Side-chain substitutions in a minibinder against a DUF2314 protein

The target was a DUF2314 domain-containing protein from Hydrogenophaga sp., possibly just one domain of it. The site took in several strands, neighbouring loops and a short stretch of helix.

Target sequence: MAMPGKDLELAAMEARNSLPEFRKLIQVLGDGAYPPLVKFRIPDAEDTWLWLVVQEAKETGFVAAVFEAPPELPQLKVGTRRWLPDTEVGDWMIVGKQGVVHGAYSLRLQRERLPHDQRATFDLHIGAQSYAPLPR

The starting 75-residue minibinder: GLEIRLYTKDGKPFLELEREEDGFRRFLNLDGDVTVEEVEEAIELLKSADENDEVIKQFIYKLENVLERVKKAEQ

Predicted starting complex, target first:
Amino acid sequence: MAMPGKDLELAAMEARNSLPEFRKLIQVLGDGAYPPLVKFRIPDAEDTWLWLVVQEAKETGFVAAVFEAPPELPQLKVGTRRWLPDTEVGDWMIVGKQGVVHGAYSLRLQRERLPHDQRATFDLHIGAQSYAPLPR
Amino acid sequence: GLEIRLYTKDGKPFLELEREEDGFRRFLNLDGDVTVEEVEEAIELLKSADENDEVIKQFIYKLENVLERVKKAEQ
């Protein structure tokens, strides 16, 4: 992925455009991968985007459980299931057993903006050994 | 049960765990000076809550990555 000068909105649009690949990867990677994640804007928290764990992938959206839950949003309880339509997805990711990151459009943008000596720590936090080419 | 908060404050990731039955708490700065013992204890709290739950497994995975970093630094 190379999105120099691109903003988060473009990354979100590209993530939404590649949801068919995300659905394929959920099935082909199966139980051998860590749970897939989607990034979603919580309606009662303006401009707050949070990662959720995908529990079911459906044709036009996902059933996902709250994973990030900041203390400023006490109504968010980790594990609570929510419906996330495709049109509201801001990002997605899957990390395979060998640490291959698929998707993660917003995280790749964030990583690109980091000083080089901070990227290894960033990769460890998400479990990344490598990044798969983004689907086109 | 176990109450979990994962969030970013001042650009740094924090994890808070509270066992609701007795109020036992752990607070971890995941980029900071956490010890192997602190991270291992947090993993055990998560496993005791529900080691088979998909959300809990994601937290355990995240902490295992932190543990790898901390063990490396102690060498």
């Amino acid at each position: 992925m190379a999105m120099p000068g691109k903003d988060l909105e473009l990354a979100a649009m590209e993530a939404r455009n590649s949801l068919p690949e995300f659905r394929k990867l959920i099935q082909v990677l199966g139980d051998g991968a860590y749970p897939p994640l989607v990034k979603f804007r919580i309606p009662d928290a303006e401009d707050t985007w949070l990662w959720l764990v995908v529990q079911e992938a459906k044709e036009t959206g996902f059933v996902a459980a709250v994973f990030e839950a900041p203390p400023e949003l006490p109504q968010l309880k980790v594990g609570t299931r929510r419906w996330l339509p495709d049109t509201e997805v801001g990002d997605w990711m899957i990390v395979g057993k060998q640490g291959v990151v698929h998707g993660a459009y917003s995280l790749r943008l964030q990583r690109e903006r980091l000083p080089h000596d901070q990227r290894a720590t960033f990769d460890l936090h998400i479990g990344a050994q490598s990044y798969a080419p983004l689907p086109r | 049960g176990l109450e979990i908060r994962l969030y970013t404050k001042d650009g740094k990731p924090f994890l808070e765990l509270e066992r609701e039955e007795d109020g036992f708490r752990r607070f971890l700065n995941l980029d900071g000076d956490v010890t192997v013992e602190e991270v291992e204890e947090a993993i055990e709290l998560l496993k005791s809550a529900d080691e088979n739950d998909e959300v809990i497994k994601q937290f355990i995975y995240k902490l295992e990555n932190v543990l790898e970093r901390v063990k490396k630094a102690e060498q």

Nothing here was measured experimentally; the structures and binding effects were all computational predictions. The binder faced the site mainly with its first strand and second helix. Each design was made from, and compared with, the best one so far, called the working design. Substitutions always refer to the binder.

1. L6H/E54L. L6, on the first strand, lay against target F67 and E68 and shared a backbone hydrogen bond with target A69; E54, on the second helix, touched target P35. Predicted binding improved greatly, and this became the working design. H6 kept leucine's contacts, L54 lay against target Q55, and binder K62 reached target F67, although binder R5 lost several interactions. Removing a charge beside a largely nonpolar surface may have helped, but neither substitution was tested alone.

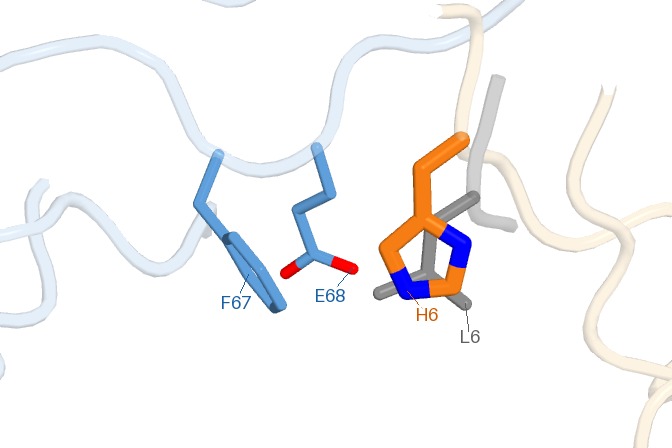
L6H beside target F67 and E68, with the old side chain gray, the new one orange and target residues blue, as in all the close-ups. Each close-up shows one of several predicted models, with close polar atoms joined by dashes; the text follows the consensus of the predictions, so the two can differ.

2. Q58I/N65A. Both sat on the second helix, Q58 against target L37, V53 and F67, and N65 just grazing target residues 124 to 127. Predicted affinity fell sharply. I58 added target Y34 and P35 but lost L37, while A65 made no lasting contact. A β-branched side chain may have fitted poorly where the longer glutamine had been, though N65A could have contributed.

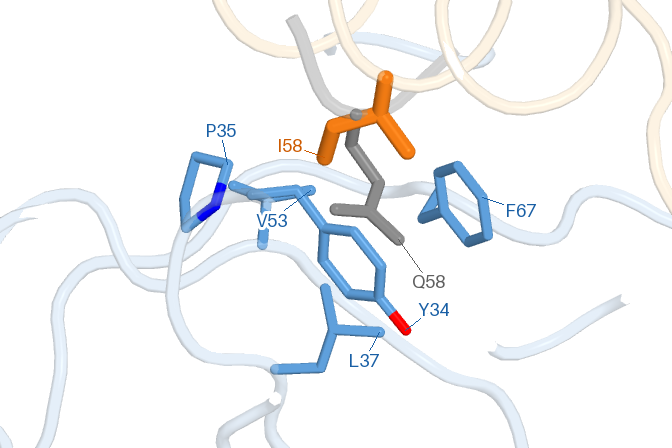
Q58I among target Y34, P35, L37, V53 and F67.

3. Y7E/F59M. Y7, on the first strand, rested on target P71, and F59, on the second helix, met target F67 and V78. Computationally, this binder bound less well than the working design. E7 shifted to target A69 and P74, M59 kept phenylalanine's partners, and binder K62 formed a salt bridge with target E68. Trading flat rings for flexible chains probably cost more than the new interactions repaid.

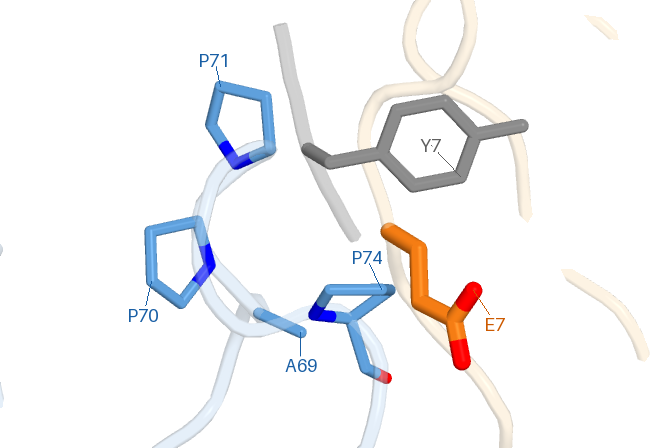
Y7E with target A69, P70, P71 and P74.

4. I4A/L54N. I4, on the first strand, touched target V78, and L54 touched target Q55. The working design remained the better predicted binder. A4 still reached V78, while N54 met target P35 and hydrogen-bonded to the backbone of target V54. Both substitutions removed nonpolar surface, which may have outweighed the added hydrogen bonding.

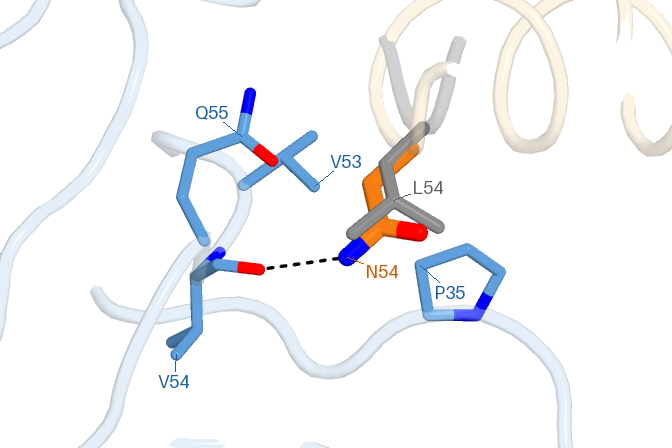
L54N near target P35, V53, V54 and Q55.

5. R5A/F59T. R5, on the first strand, only brushed target V78, whereas F59 sat against both target F67 and V78. Modelled binding was badly impaired. A5 was just as marginal as arginine, but T59 lost V78 and scarcely reached F67. Threonine was probably too small to cover that hydrophobic patch, although the effect of R5A was not separated out.

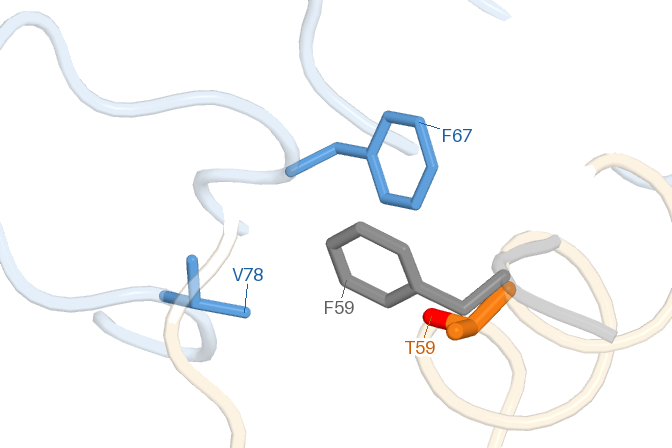
F59T facing target F67 and V78.

6. Y7V/Q58D. Y7 had rested on target P71, and Q58 on target L37, V53 and F67. Expected affinity dropped steeply. The variant could not be placed reliably on the target, so there were no new contacts to interpret. Losing the ring beside proline and putting a charge among hydrophobic residues were both plausible causes.

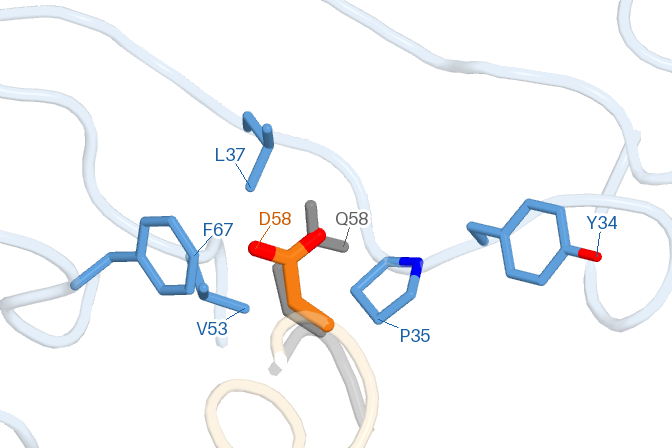
Q58D, overlaid on the working design's pose, with target Y34, P35, L37, V53 and F67.

7. Y61F. Y61, on the second helix, lay against target Y34 and V95 and hydrogen-bonded to the backbone of target I126. In the calculations this binder bound more favorably, and it became the working design. F61 gave up the hydrogen bond, kept Y34 and V95, and added target G127. The ring seemed to be the useful part: a hydroxyl must shed water to enter an interface, and its hydrogen bond may not have covered that cost.

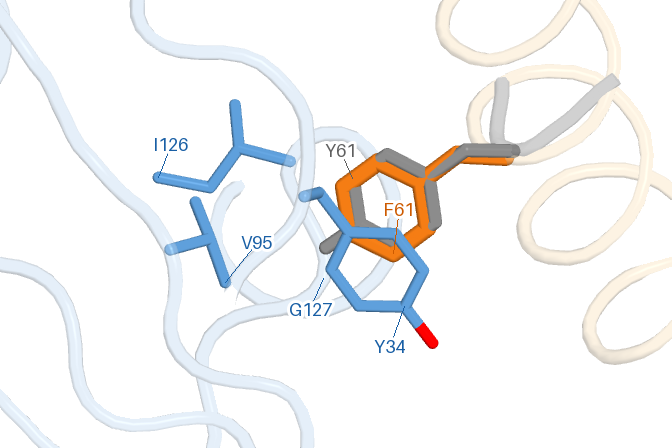
Y61F among target Y34, V95, I126 and G127.

8. Y7R/L54K. Y7 contacted target P71, and L54 now touched both target P35 and Q55. The working design was predicted to stay ahead. R7 left P71 for target A69 and a hydrogen bond to the backbone of target P74; K54 hydrogen-bonded to the Q55 backbone but lost P35. As in design 4, new hydrogen bonds apparently did not make up for lost nonpolar packing.

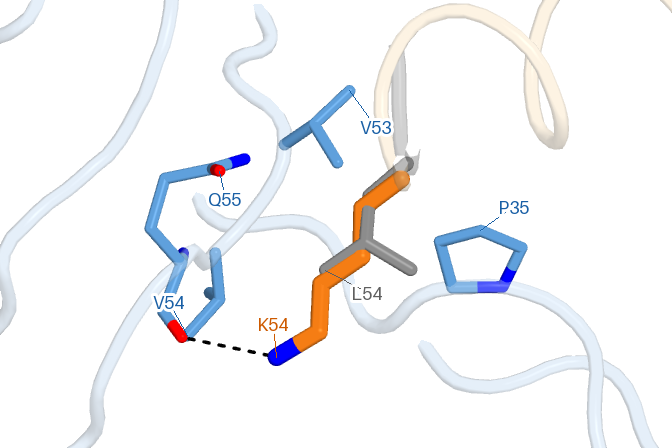
L54K near target P35, V53, V54 and Q55.

9. Q58D. This time Q58, lying among target L37, V53 and F67, was changed alone. Predicted binding was severely impaired, and again no dependable bound arrangement emerged. Aspartate is shorter than glutamine and charged, so it was probably costly to bury among these residues. This substitution could have accounted for design 6 without any contribution from Y7V.

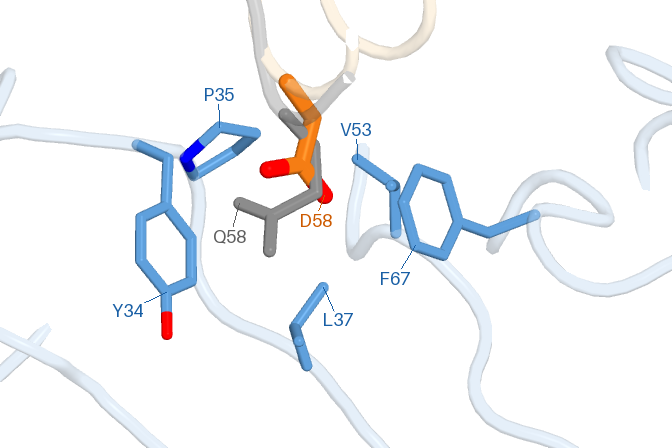
Q58D with target Y34, P35, L37, V53 and F67.

10. D31E/V55F. D31, in a loop, made only glancing contact with target H125, and V55, on the second helix, sat against target V53. Computed affinity decreased a great deal. E31 stayed peripheral, while F55 lay against target A65, V78 and G79 instead of V53. Binder F61 also lost target G127. The large ring may have nudged the helix out of position, though D31E was not ruled out.

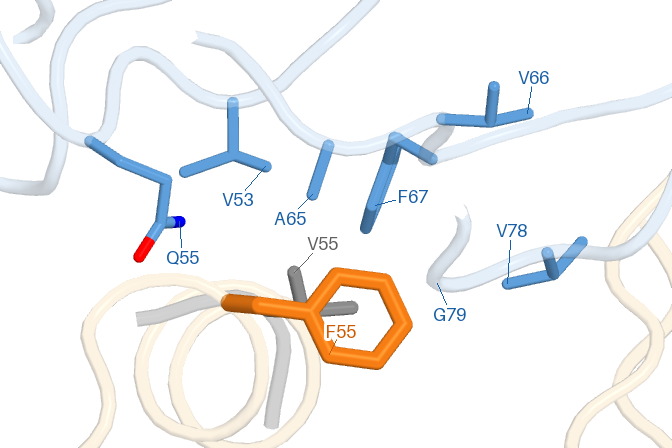
V55F with target V53, A65, V78 and G79.

11. K57I/R69H. On the second helix, K57 touched target P35 and R69 touched target L124. Computationally, this binder bound about as well as the working design, which was retained. I57 kept P35, and H69 kept L124 while adding target T121. These positions seemed tolerant and in no particular need of a positive charge, unless opposing effects cancelled.

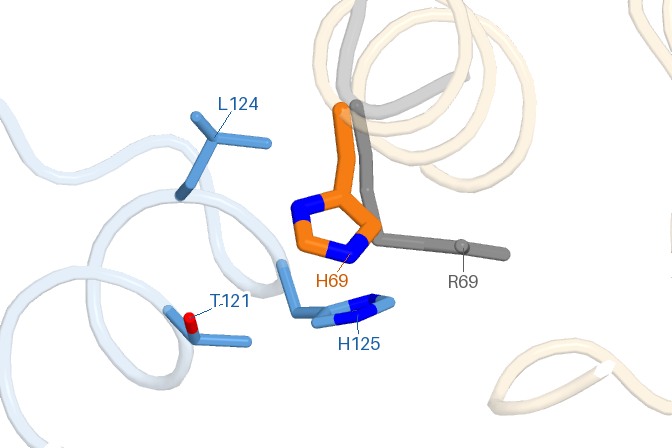
R69H beside target T121, L124 and H125.

12. Q58Y. Q58 again started against target L37, V53 and F67. The working design came out as the better predicted binder. Y58 kept those partners and added target P35, while further along the helix binder E68 lost target L124. Taken with the isoleucine and aspartate variants, this suggested a space suited to glutamine's slim, neutral side chain, where extra bulk brought no benefit.

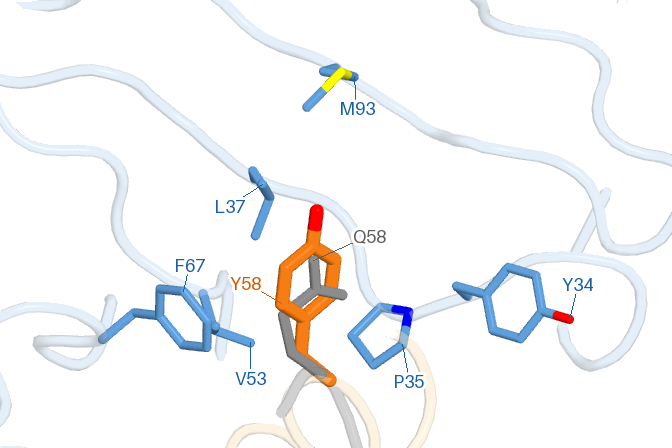
Q58Y among target P35, L37, V53 and F67.

13. I4V/Y7M. On the first strand, I4 met target V78 and Y7 met target P71. Modelled binding suffered heavily. V4 still touched V78, but M7 only skimmed target A69 and P71. Aromatic rings stack well on proline, so losing tyrosine was a reasonable suspect, though the shorter side chain at position 4 may have shared the blame.

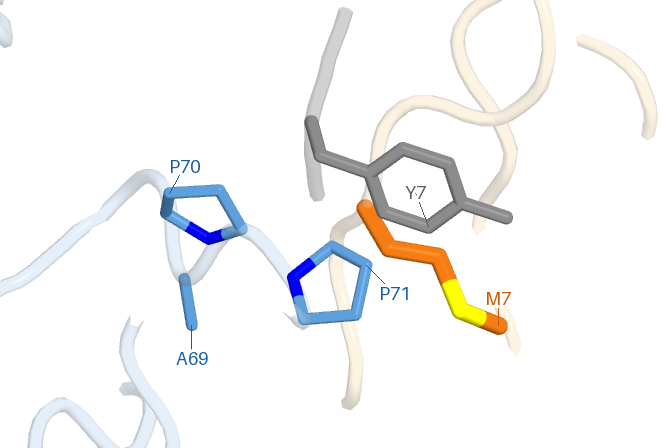
Y7M near target A69, P70 and P71.

14. D31T/K72R. D31 hardly reached target H125, and K72, near the end of the second helix, had no persistent target contact. Predicted affinity increased, and this became the working design. T31 remained marginal, whereas R72 settled against target L124. Arginine's reach and broad, flat tip may have extended the interface, but removing the charge at position 31 could also have helped.

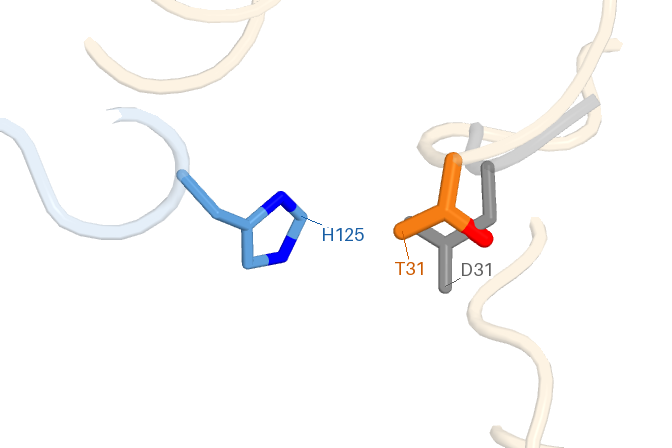
D31T beside target H125.

15. H6W/T8I. H6 lay against target F67 and E68 with its backbone bonded to target A69, while T8, on the same strand, brushed target E68. This binder was computed to bind less favorably. W6 and I8 kept the same contacts and binder R5 gained hydrogen bonds to the target backbone, but binder K62 lost its bond to target H125, and binder E68 and R72 lost target L124. Added bulk on the strand may have tilted the helix away.

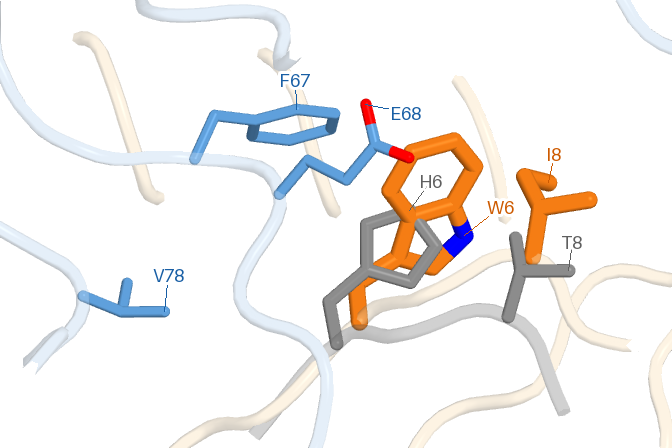
H6W/T8I with target F67, E68 and V78.

16. F61M. F61 was lodged against target Y34, V95 and G127. The working design was predicted to outperform the variant. M61 kept Y34 and picked up target A33 but lost V95 and G127, and binder K62 and N65 lost their hydrogen bonds to target H125. Hydrophobicity alone was apparently not enough; the ring's shape seemed to matter too.

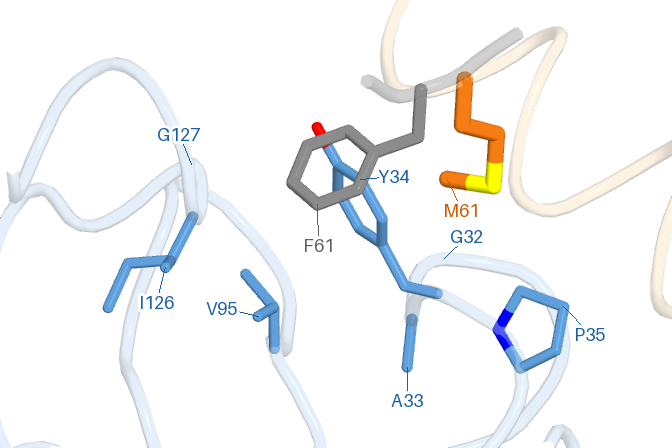
F61M near target A33, Y34, V95 and G127.

17. I4L/L30Y. I4 sat against target V78, and L30, in a loop, only grazed target H125. Predicted binding was greatly impaired. Both replacements kept much the same contacts, although binder H6 lost target E68 and binder Q58 lost a hydrogen bond it had been making to the backbone of target P35. The contacts did not readily explain so large a drop.

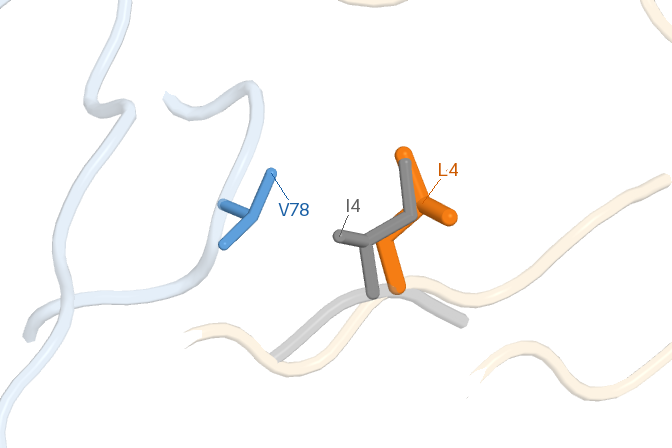
I4L beside target V78.

18. T31R/F59H. T31 was at the fringe of target H125, and F59 covered target F67 and V78. Expected affinity decreased sharply. R31 had no stable contact, while H59 stayed against F67 and hydrogen-bonded to its backbone but lost V78. Binder L54 and V55 also lost target Q55 and V53, respectively. A smaller, polar ring probably suited this hydrophobic patch poorly, though T31R may have added to the loss.

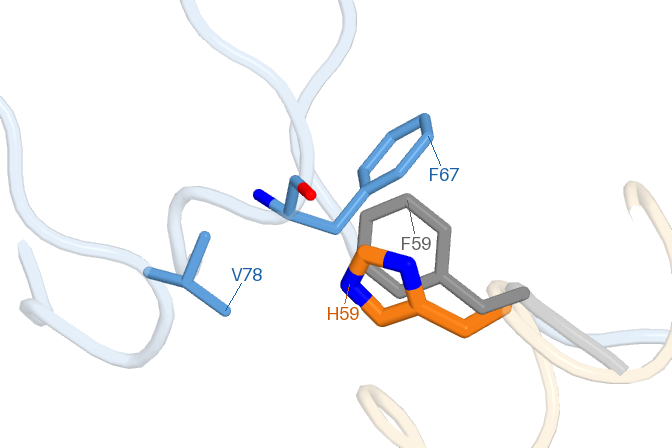
F59H facing target F67 and V78.

19. F61S. F61 again started against target Y34, V95 and G127. Computationally, this binder bound far less well than the working design. S61 reached only Y34, and binder K57 and Q58 lost their interactions with target P35. Serine probably left the ring's space largely empty, consistent with the milder loss for the larger methionine.

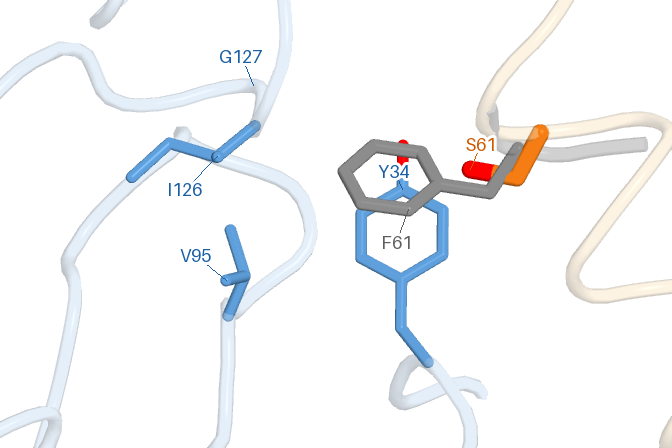
F61S with target Y34, V95, I126 and G127.

The best design overall was design 14, carrying L6H/D31T/E54L/Y61F/K72R. It was predicted to bind far better than the starting binder, and its interface was modelled with confidence.

Final sequence: GLEIRHYTKDGKPFLELEREEDGFRRFLNLTGDVTVEEVEEAIELLKSADENDLVIKQFIFKLENVLERVKRAEQ

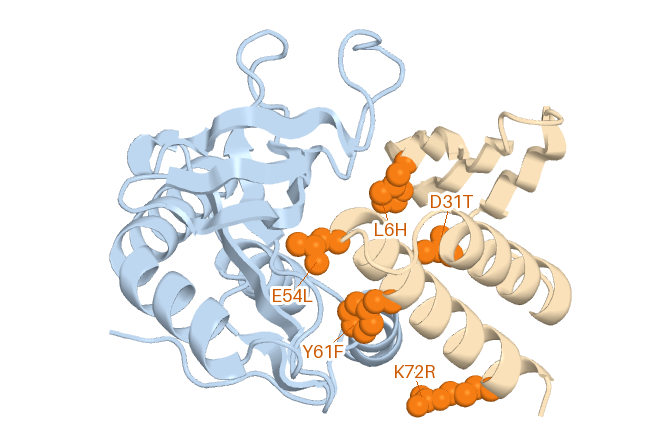
The whole final complex, with the target pale blue, the binder pale orange and the side chains that differ from the start as orange spheres.

The predictions favored a closely fitted, mostly nonpolar face on the binder's second helix, with the clearest evidence at positions 58 and 61. Position 58 did best with glutamine, lying against target L37, V53 and F67 and hydrogen-bonding to the P35 backbone. Position 61 did best with phenylalanine against target Y34, V95 and G127, ahead of tyrosine and methionine and far ahead of serine.

The other preferences came from paired substitutions and were less certain. On the helix, the predictions favored phenylalanine at 59 over target F67 and V78, leucine at 54 by target P35 and Q55, and a compact valine at 55 against target V53. On the strand, they favored isoleucine at 4 against target V78, histidine at 6 with its backbone bonded to target A69, and tyrosine at 7 on target P71. At the edge, threonine at 31 together with arginine at 72, which reached target L124, was favored, while 57 and 69 appeared to allow some variation.

The changes the predictions argued against were aspartate at 58, small or polar replacements for the phenylalanines at 59 and 61, loss of the ring at 7, and probably large rings at 6 or 55. Extra hydrogen bonds were a poor guide, since several designs gained them while giving up nonpolar packing and were predicted to bind less well.